An antibody Fv against the helical face of prefoldin subunit beta

The surface covered by this antibody is formed mainly by two helical stretches of prefoldin subunit beta from Candidatus Thermoplasmatota. One is rich in glutamine, interrupted by isoleucine, valine and phenylalanine. The other sets lysines and arginines beside leucines and neutral polar residues.

Target sequence: MNIDDLPPQVQNQLQQFQQFQQQLQIVAQQRQQIERQLQDTDNALKELEKTEKDTPVFKNVGSILIKKDGSAVKKELEDKKERLEVRQKTMEKQENSLKEKVQELQSSLQQALSGGGAGAGAGGPQAG

Starting Fv: VH: EVTLKESGPALVKPTQTLTLTCTFSGFPIILFFWFMGWIRQPPGKALEWLANIDANDNKFYNPSLKNRLTISKDTSKNQVVLTMTNMDPVDTATYYCARFVFNGEDVWGQGTMVTVSS VL: DIQMTQSPSSLSASVGDRVTITCLASEDVIQLVAWYQQKPGKAPKLLIFAASNLASGVPSRFSGSGSGTDYTLTISSLQPEDFATYYCQQRLYPPYTFGGGTKVEIK

Predicted starting complex, target first:
């Protein structure tokens, strides 16, 4: 399909579709990274619950282990978990909104292309 | 073509409240996949993030300034507003608004210099 | 808060040089790192997002890499328009902290 042969409105919709698909891919990758970090944080908190309050723990920083107080590390991880949970919820909403926009543009493009190729491209702008 | 412009007072006295307005064009404020934010830079110093607001009205603040900052949006005027209370000479900086998008289509305003002195 | 320690604070280089700027995060930021270029009197310009993605319109001589806590910005062959200050920023969670900056100068 030669993009330059399409009506200008259809060319604009195709560019928006490609932009929203790229954003969706990036958001999905970031959400997966956040979910992995949440799981790691939960696992660390579970292991700390098995230890005494002042048991020394070690934090891996690059190739070096740094000794840290276990109760301070627990508080640090609890704060991190809360912040990541907020980030996760926000990203899920954003991902769902992008999926809806991609679906709307896909449907509009399919109608514009199947409705005789040229006669149906006169829709008003979508939100956004 | 997305554009952003900061406006507000160039001079503020200590203890006063600063109100900055970011006016934008080229995108509807109701899009769900962007963030508007405020960043400041004291003369000759590094950038400091202040606050973000997204299209769903989720708001995020720098914790060191949380009790001084309020961010809001006005969809009828295409504006995002930052309010910062109890201004001090150390808050003298250039204040930028910016729009962030997941695919790197970020846009920054030109910045507005705010001086805090008696 | 996540601290971003950027090094060096300044460097001198000639046109054509390969330049590497490092940013160390105080905790794993899972590649949610942005790099900015700023020229005097101008707003920052995004170069790299998500550690390695080149922003639109940015020359391919700029690249980003890293994982965990260690991130780098590389300029493969420095050009006259690249003399500026560069900042990293973590985007994992608030505060979305910036590094202290790296000034790249002629010579």
């Amino acid at each position: 399909m030669n993009i330059d042969d399409l009506p200008p409105q259809v060319q604009n919709q195709l560019q928006q579709f490609q932009q929203f698909q790229q954003q969706l891919q990036i958001v999905a990758q970031q959400r997966q990274q956040i979910e992995r970090q949440l799981q790691d944080t939960d696992n660390a908190l579970k292991e700390l619950e098995k230890t005494e309050k002042d048991t020394p723990v070690f934090k891996n920083v690059g190739s070096i282990l740094i000794k840290k107080d276990g109760s301070a590390v627990k508080k640090e991880l609890e704060d991190k978990k809360e912040r990541l949970e907020v980030r996760q919820k926000t990203m899920e909403k954003q991902e769902n909104s992008l999926k809806e926009k991609v679906q709307e543009l896909q449907s509009s493009l399919q109608q514009a292309l199947s409705g005789g190729g040229a006669g149906a491209g006169a829709g008003g702008p979508q939100a956004g | 073509e997305v554009t952003l412009k900061e406006s507000g007072p160039a001079l503020v006295k200590p203890t006063q409240t600063l109100t900055l307005t970011c006016t934008f064009s080229g995108f509807p404020i109701i899009l769900f996949f962007w963030f508007m934010g405020w960043i400041r830079q004291p003369p000759g110093k590094a950038l400091e993030w202040l606050a973000n607001i997204d299209a769903n009205d989720n708001k995020f603040y720098n914790p060191s300034l949380k009790n001084r900052l309020t961010i809001s949006k006005d969809t009828s005027k295409n504006q995002v507003v930052l309010t910062m209370t109890n201004m001090d000479p150390v808050d003298t900086a250039t204040y930028y608004c910016a729009r962030f998008v997941f695919n790197g289509e970020d846009v920054w305003g030109q910045g507005t210099m705010v001086t805090v002195s008696s | 808060d996540i601290q971003m320690t950027q090094s060096p604070s300044s460097l001198s280089a000639s046109v054509g040089d390969r330049v590497t700027i490092t940013c160390l995060a105080s905790e794993d930021v899972i590649q949610l790192v942005a790099w900015y270029q700023q020229k005097p009197g101008k707003a920052p310009k995004l170069l790299i997002f998500a550690a390695s993605n080149l922003a639109s319109g940015v020359p391919s001589r700029f690249s980003g890499s890293g994982s965990g806590t260690d991130y780098t910005l590389t300029i493969s062959s420095l050009q006259p328009e690249d003399f500026a200050t560069y900042y990293c920023q973590q985007r994992l969670y608030p505060p979305y902290t910036f590094g202290g900056g790296t000034k790249v100068e002629i010579k």

Binder residues carry the prefix VH or VL, and residues without a prefix belong to the target. Numbering runs sequentially along each chain and follows no antibody scheme. All structures and outcomes here come from calculation, and none has been tested in the laboratory.

At the outset, VH lies over Q23, V27, Q94 and L98, while VL covers Q30 to Q37 and the basic patch of K80, R83 and R87. Each step mutates the incumbent, the best design so far, and is compared with it.

Step 1. With VH F35E, computed binding goes up, and the variant becomes the incumbent. The phenylalanine in CDR-H1 rests against Q94, whereas the glutamate has no lasting partner. VH F102 gains I26 and leaves Q94, VH F33 leaves F20, and VH V101 leaves Q23. These changes, mostly losses, do not explain the improvement.

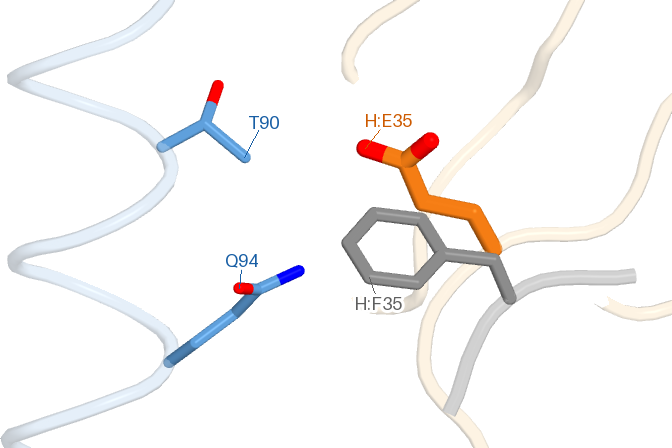
VH F35E near T90 and Q94, with the old side chain in gray, the new one in orange and target residues in blue. Only one of the repeated predictions is pictured each time, with dashes for its possible hydrogen bonds; a bond that most other predictions lack is treated as absent in the text.

Step 2. VL D28Y is expected to reduce affinity and is discarded. The aspartate in CDR-L1 is linked to Q37 by a backbone hydrogen bond, while the tyrosine only grazes that residue. The bulky ring may disturb the local geometry on which the bond depends.

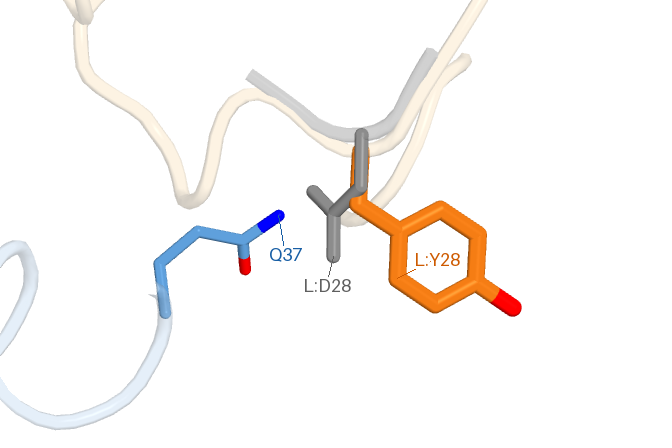
VL D28Y beside target Q37.

Step 3. VL L32D sends computed binding sharply down, so the leucine stays. In the incumbent, this CDR-L1 residue lies against Q30; with aspartate, the antibody cannot be placed reliably on the target. Glutamine offers a nonpolar stem beneath its amide, and a short, charged side chain probably covers it poorly while paying to shed water.

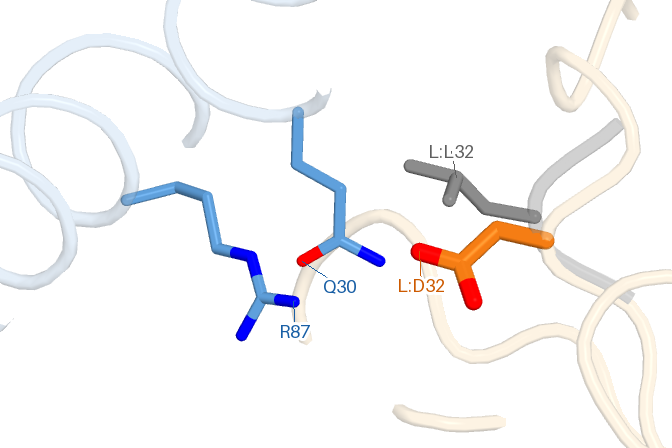
VL L32D with target Q30 and R87.

Step 4. VL Y93H is expected to reduce affinity greatly and is not kept. The tyrosine in CDR-L3 lies across K80, R83 and L84, but the variant has no well-defined binding mode. A broad aromatic ring plausibly suits the leucine and the long stems of the basic residues better than a smaller, more polar imidazole does.

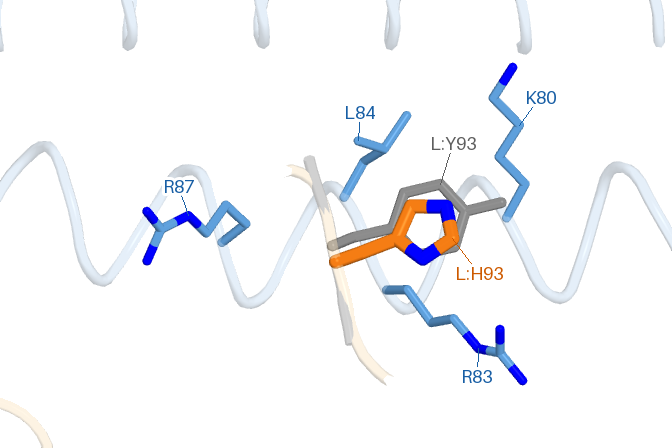
VL Y93H among target K80, R83, L84 and R87.

Step 5. Computed binding goes up with VH I30S+W34M+F60H, and all three mutations are carried forward. In CDR-H1, VH I30 gives up its packing with Q16 and VH W34 its faint contact with Q94. In CDR-H2, the histidine only brushes V86, which the phenylalanine covered. The antibody shifts: VH E35 forms a salt bridge with R87, VH N56 bonds to the K89 backbone, and VH N103 meets Q23, while VH F32 leaves S97. The new seating may account for the gain, but this step credits no single mutation.

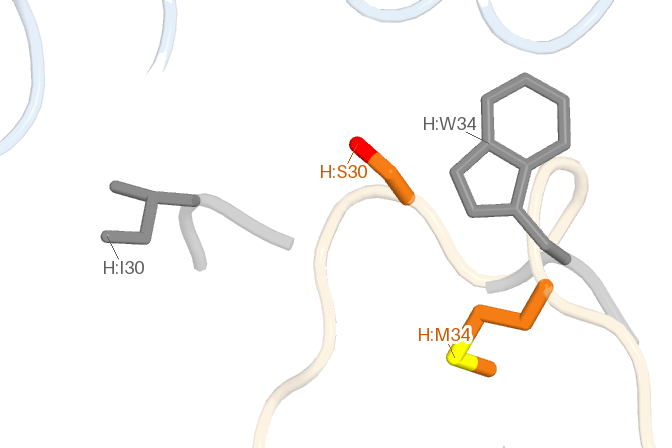
VH I30S+W34M, with the old binder superimposed on the new pose.

Step 6. VH F102Y + VH E105S + VL N53L brings computed binding down, and the incumbent stands. In CDR-H3, VH F102 covers I26, V27 and Q30; the tyrosine keeps I26 and otherwise engages Q23, to which it hydrogen bonds. The serine lacks the bond from VH E105 to Q19, and the leucine lacks the light touch of VL N53 on I26. As the antibody moves, the contacts gained in step 5 disappear, though VH F32 regains S97 and VH N103 bonds to Q30. The new interactions apparently do not repay those lost.

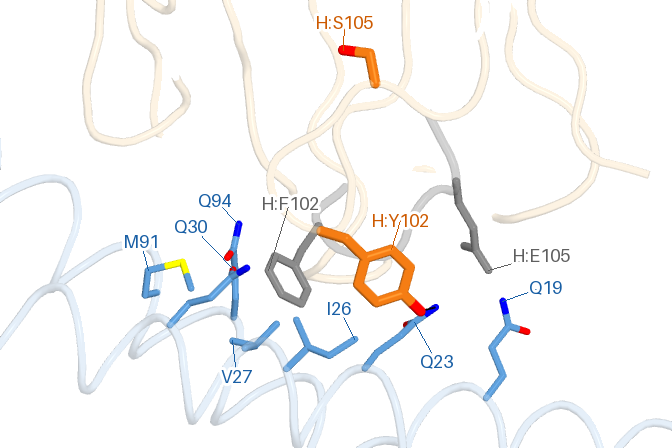
VH F102Y+E105S with target residues including Q19, Q23, I26, V27 and Q30.

Step 7. The reversion VH M34W leaves computed binding about level, and methionine is retained. Neither side chain holds a contact with the target, which suggests that this position contributes little to the gain in step 5. The bridge from VH E35 to R87 and the bond from VH N56 to K89 also vanish without evident cost, so neither seems essential.

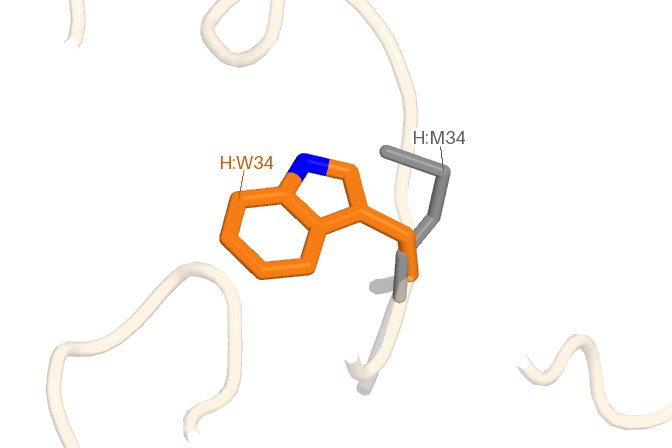
VH M34W, with the old binder overlaid on the new pose.

Step 8. VL E27M+L32Y is expected to reduce affinity severely and is set aside. The mutations replace a glutamate paired with K80 and the leucine against Q30, and no dependable complex emerges. Lost charge pairing, crowding by the tyrosine, or both could be responsible.

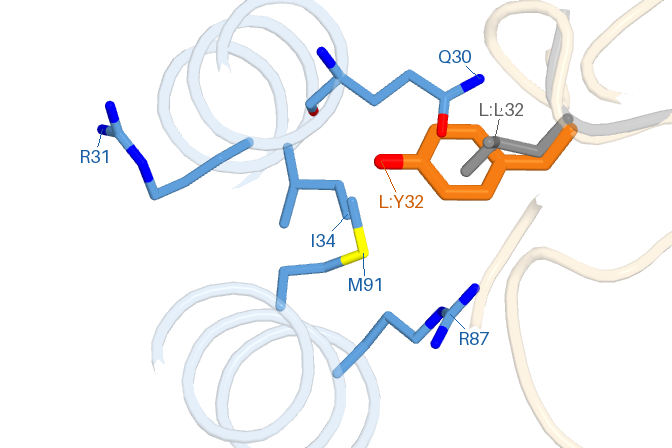
VL L32Y near Q30, R31, I34, R87 and M91, with the variant superimposed on the earlier design's pose.

Step 9. With VL F49L+N53Q, computed binding goes down, and neither mutation is kept. Framework residue VL F49 sits against I26, which VL N53 in CDR-L2 just reaches. Neither replacement maintains a contact, so the loss may reflect poorer cover of this hydrophobic side chain.

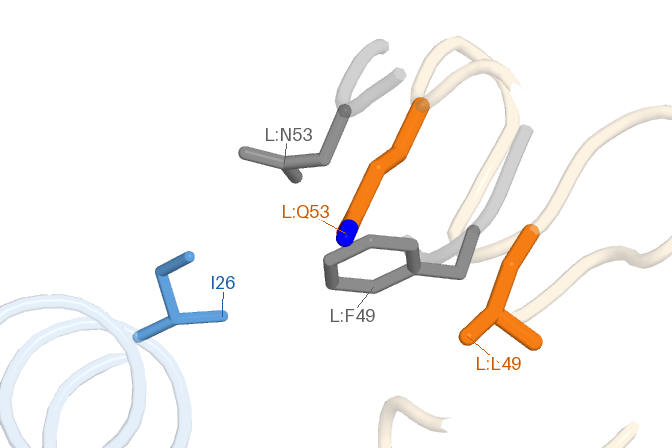
VL F49L+N53Q around target I26.

Step 10. Computed binding falls steeply with VH I29W + VH N56Y + VL I30W, leaving the incumbent in place. VH I29 has no regular partner, but VH N56 bonds to the K89 backbone and leans on K93, and VL I30 nestles among Q33, I34 and Q37. Large aromatics may overfill these sites, although the variant's placement is too uncertain to single one out.

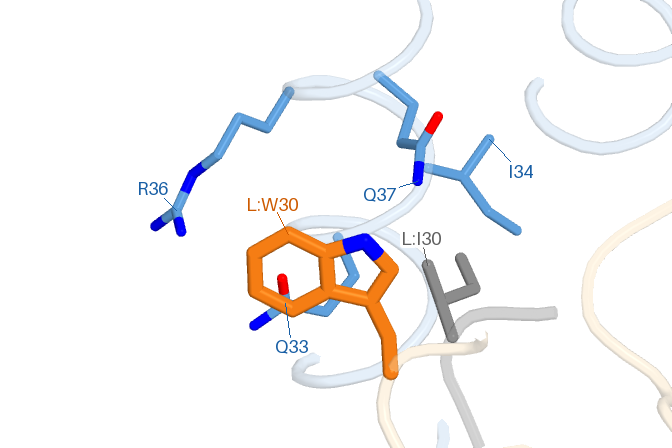
VL I30W with target Q33, I34, R36 and Q37.

Step 11. VL D28T+A50E+Y93D is expected to reduce affinity markedly and is dropped. In the incumbent, VL D28 hydrogen bonds to Q37, VL A50 skims Q30, and VL Y93 covers R83 and L84. The variant finds no convincing orientation. Aspartate might seem suited to a basic patch, but it cannot supply the ring's packing. That reading agrees with step 4, though the other mutations may share the cost.

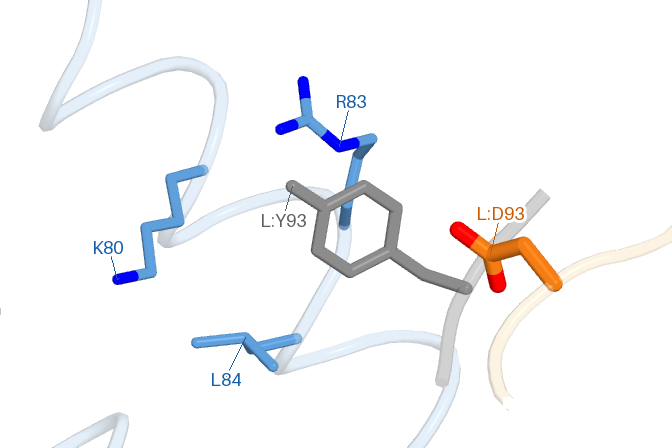
VL Y93D with target K80, R83 and L84.

Step 12. VL F49S+N53S+P94V takes computed binding down and is not adopted. The packing of VL F49 against I26 goes, with VL S53 still only at its fringe, and the backbone hydrogen bond between VL P94 and R83 is lost. VL E27 switches from K80 to R83, which VL D1 releases. VH F102 gains R87, while VH N103 leaves Q23. Either the exposure of I26 or the rearranged basic patch could underlie the decline.

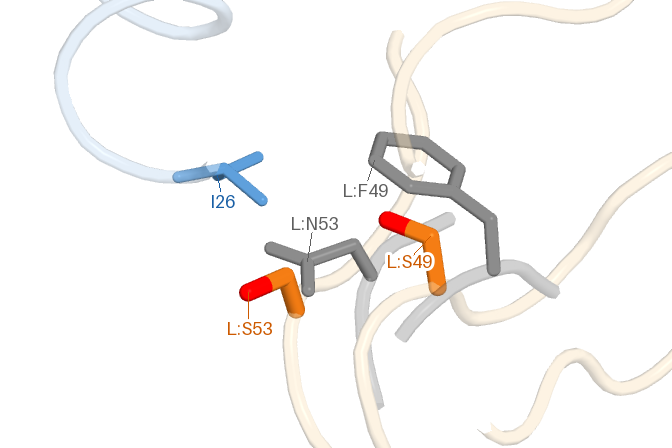
VL F49S+N53S beside target I26.

Step 13. VH F102P is expected to enhance affinity and joins the incumbent. The phenylalanine contacts I26, V27 and Q30, whereas the proline settles against Q23, I26 and V27. VL Y96 also gains a hydrogen bond to R87. A compact nonpolar ring appears sufficient for this patch, and proline may help by restraining CDR-H3.

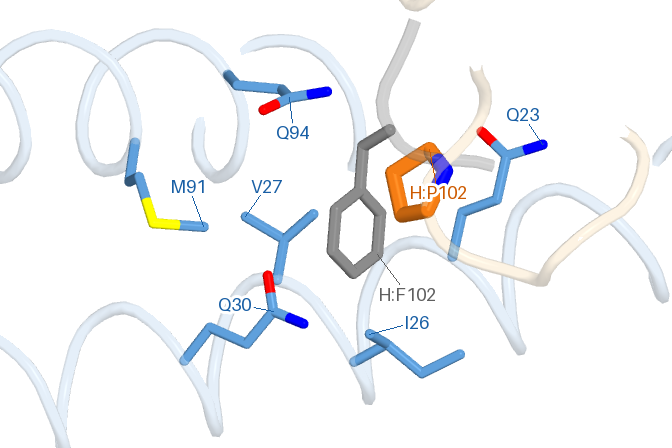
VH F102P with target residues including Q23, I26, V27 and Q30.

Step 14. With VL E27K+Y93W, computed binding goes far down, and the incumbent is unchanged. The lysine forfeits the salt bridge to K80 and scarcely reaches D79. The tryptophan still covers R83 and L84 and adds K80, but the antibody shifts, parting VL L92 from L84, VH A55 from Q94 and VH N56 from K93. Charge reversal beside a basic patch is a plausible cause, as is the larger ring; the step does not separate them.

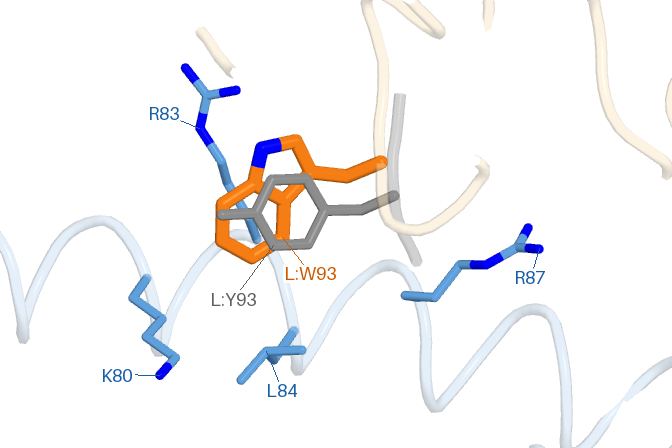
VL Y93W among target K80, R83, L84 and R87.

Step 15. VH F32G+H60F moves computed binding up, and both mutations are kept. The glycine retains only a trace of the contact between VH F32 and K101. The restored VH F60 lies against T90, where the histidine had no settled partner. VH N58 also meets T90, VH D54 bonds to Q94, and VH V101 returns to Q23, while VH A55 leaves Q94 and VL F49 leaves I26. Closer engagement of CDR-H2 may explain the gain, and either mutation could bring it about.

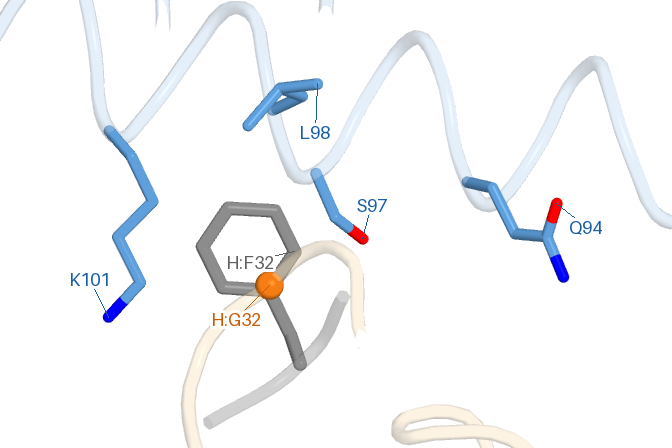
VH F32G with target Q94, S97, L98 and K101.

Step 16. VL L92K makes little difference to computed binding, so the leucine remains. The lysine preserves the backbone hydrogen bond with R87 and trades packing against L84 for a hydrogen bond to Q37, while bringing its positive charge near K80. VL D28 also bonds to Q37, but VH N58 leaves T90 and VL T69 loses its bond to the G62 backbone. Gains and losses seem to cancel.

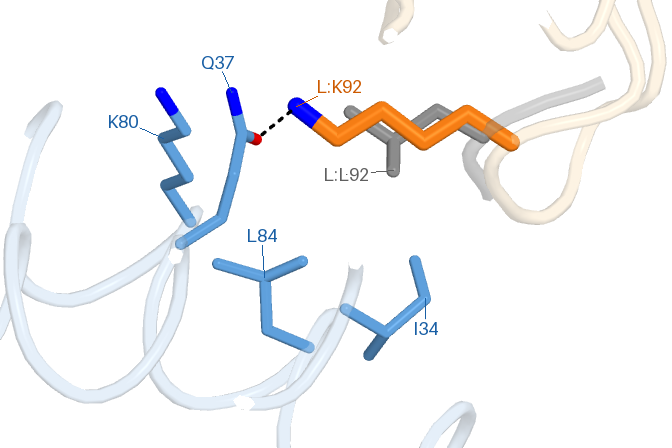
VL L92K with target I34, Q37, K80 and L84.

The best design overall is that of step 15, with computed binding far above the start. It carries VH I30S+F32G+W34M+F35E+F102P and an unchanged VL.

Final Fv: VH: EVTLKESGPALVKPTQTLTLTCTFSGFPISLGFMEMGWIRQPPGKALEWLANIDANDNKFYNPSLKNRLTISKDTSKNQVVLTMTNMDPVDTATYYCARFVPNGEDVWGQGTMVTVSS VL: DIQMTQSPSSLSASVGDRVTITCLASEDVIQLVAWYQQKPGKAPKLLIFAASNLASGVPSRFSGSGSGTDYTLTISSLQPEDFATYYCQQRLYPPYTFGGGTKVEIK

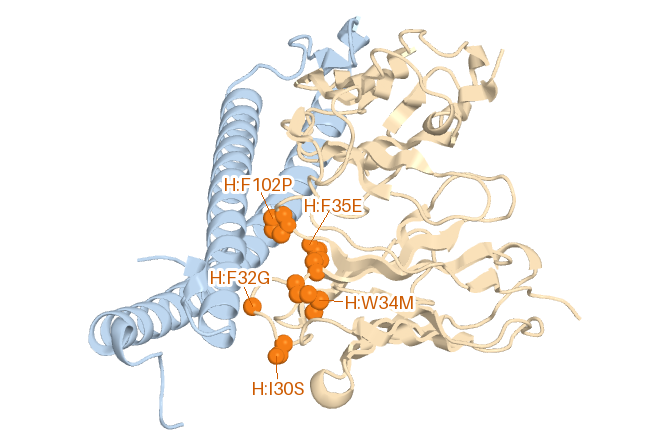
The whole final complex, with the target in pale blue, the binder in pale orange and side chains that differ from the start as orange spheres.

The predictions favor a binder that combines well-sized nonpolar side chains with polar partners around them. On VL, the clearest preferences are VL L32 against Q30 and I34, and VL Y93 across R83, L84 and R87. VL I30, among Q33, I34 and Q37, also looks worth keeping, although it is changed only alongside other mutations. The basic patch is met by acidic VL D1 and VL E27, and R87 by hydrogen bonds from CDR-L3. VL L92, whose backbone bond survives substitution, tolerates lysine.

On VH, the predictions favor compact VH P102 against I26 and V27, and glutamate over phenylalanine at VH position 35, for reasons the contacts leave unclear. In the final model, VH L31 and VH F33 provide hydrophobic cover for F20, V27 and L98, and VH F60 rests on T90. Short polar side chains complete the interface, with VH D54 bonding to Q94, VH N56 to S97, and VH N103 to Q19 and Q22.

The changes to avoid, by these predictions, are aspartate in place of VL L32, histidine in place of VL Y93 and tyrosine in place of VL D28. Combined mutations also caution, less specifically, against removing the charge of VL E27, enlarging the aliphatic contacts of CDR-L1, or replacing VL F49 and VL N53 together.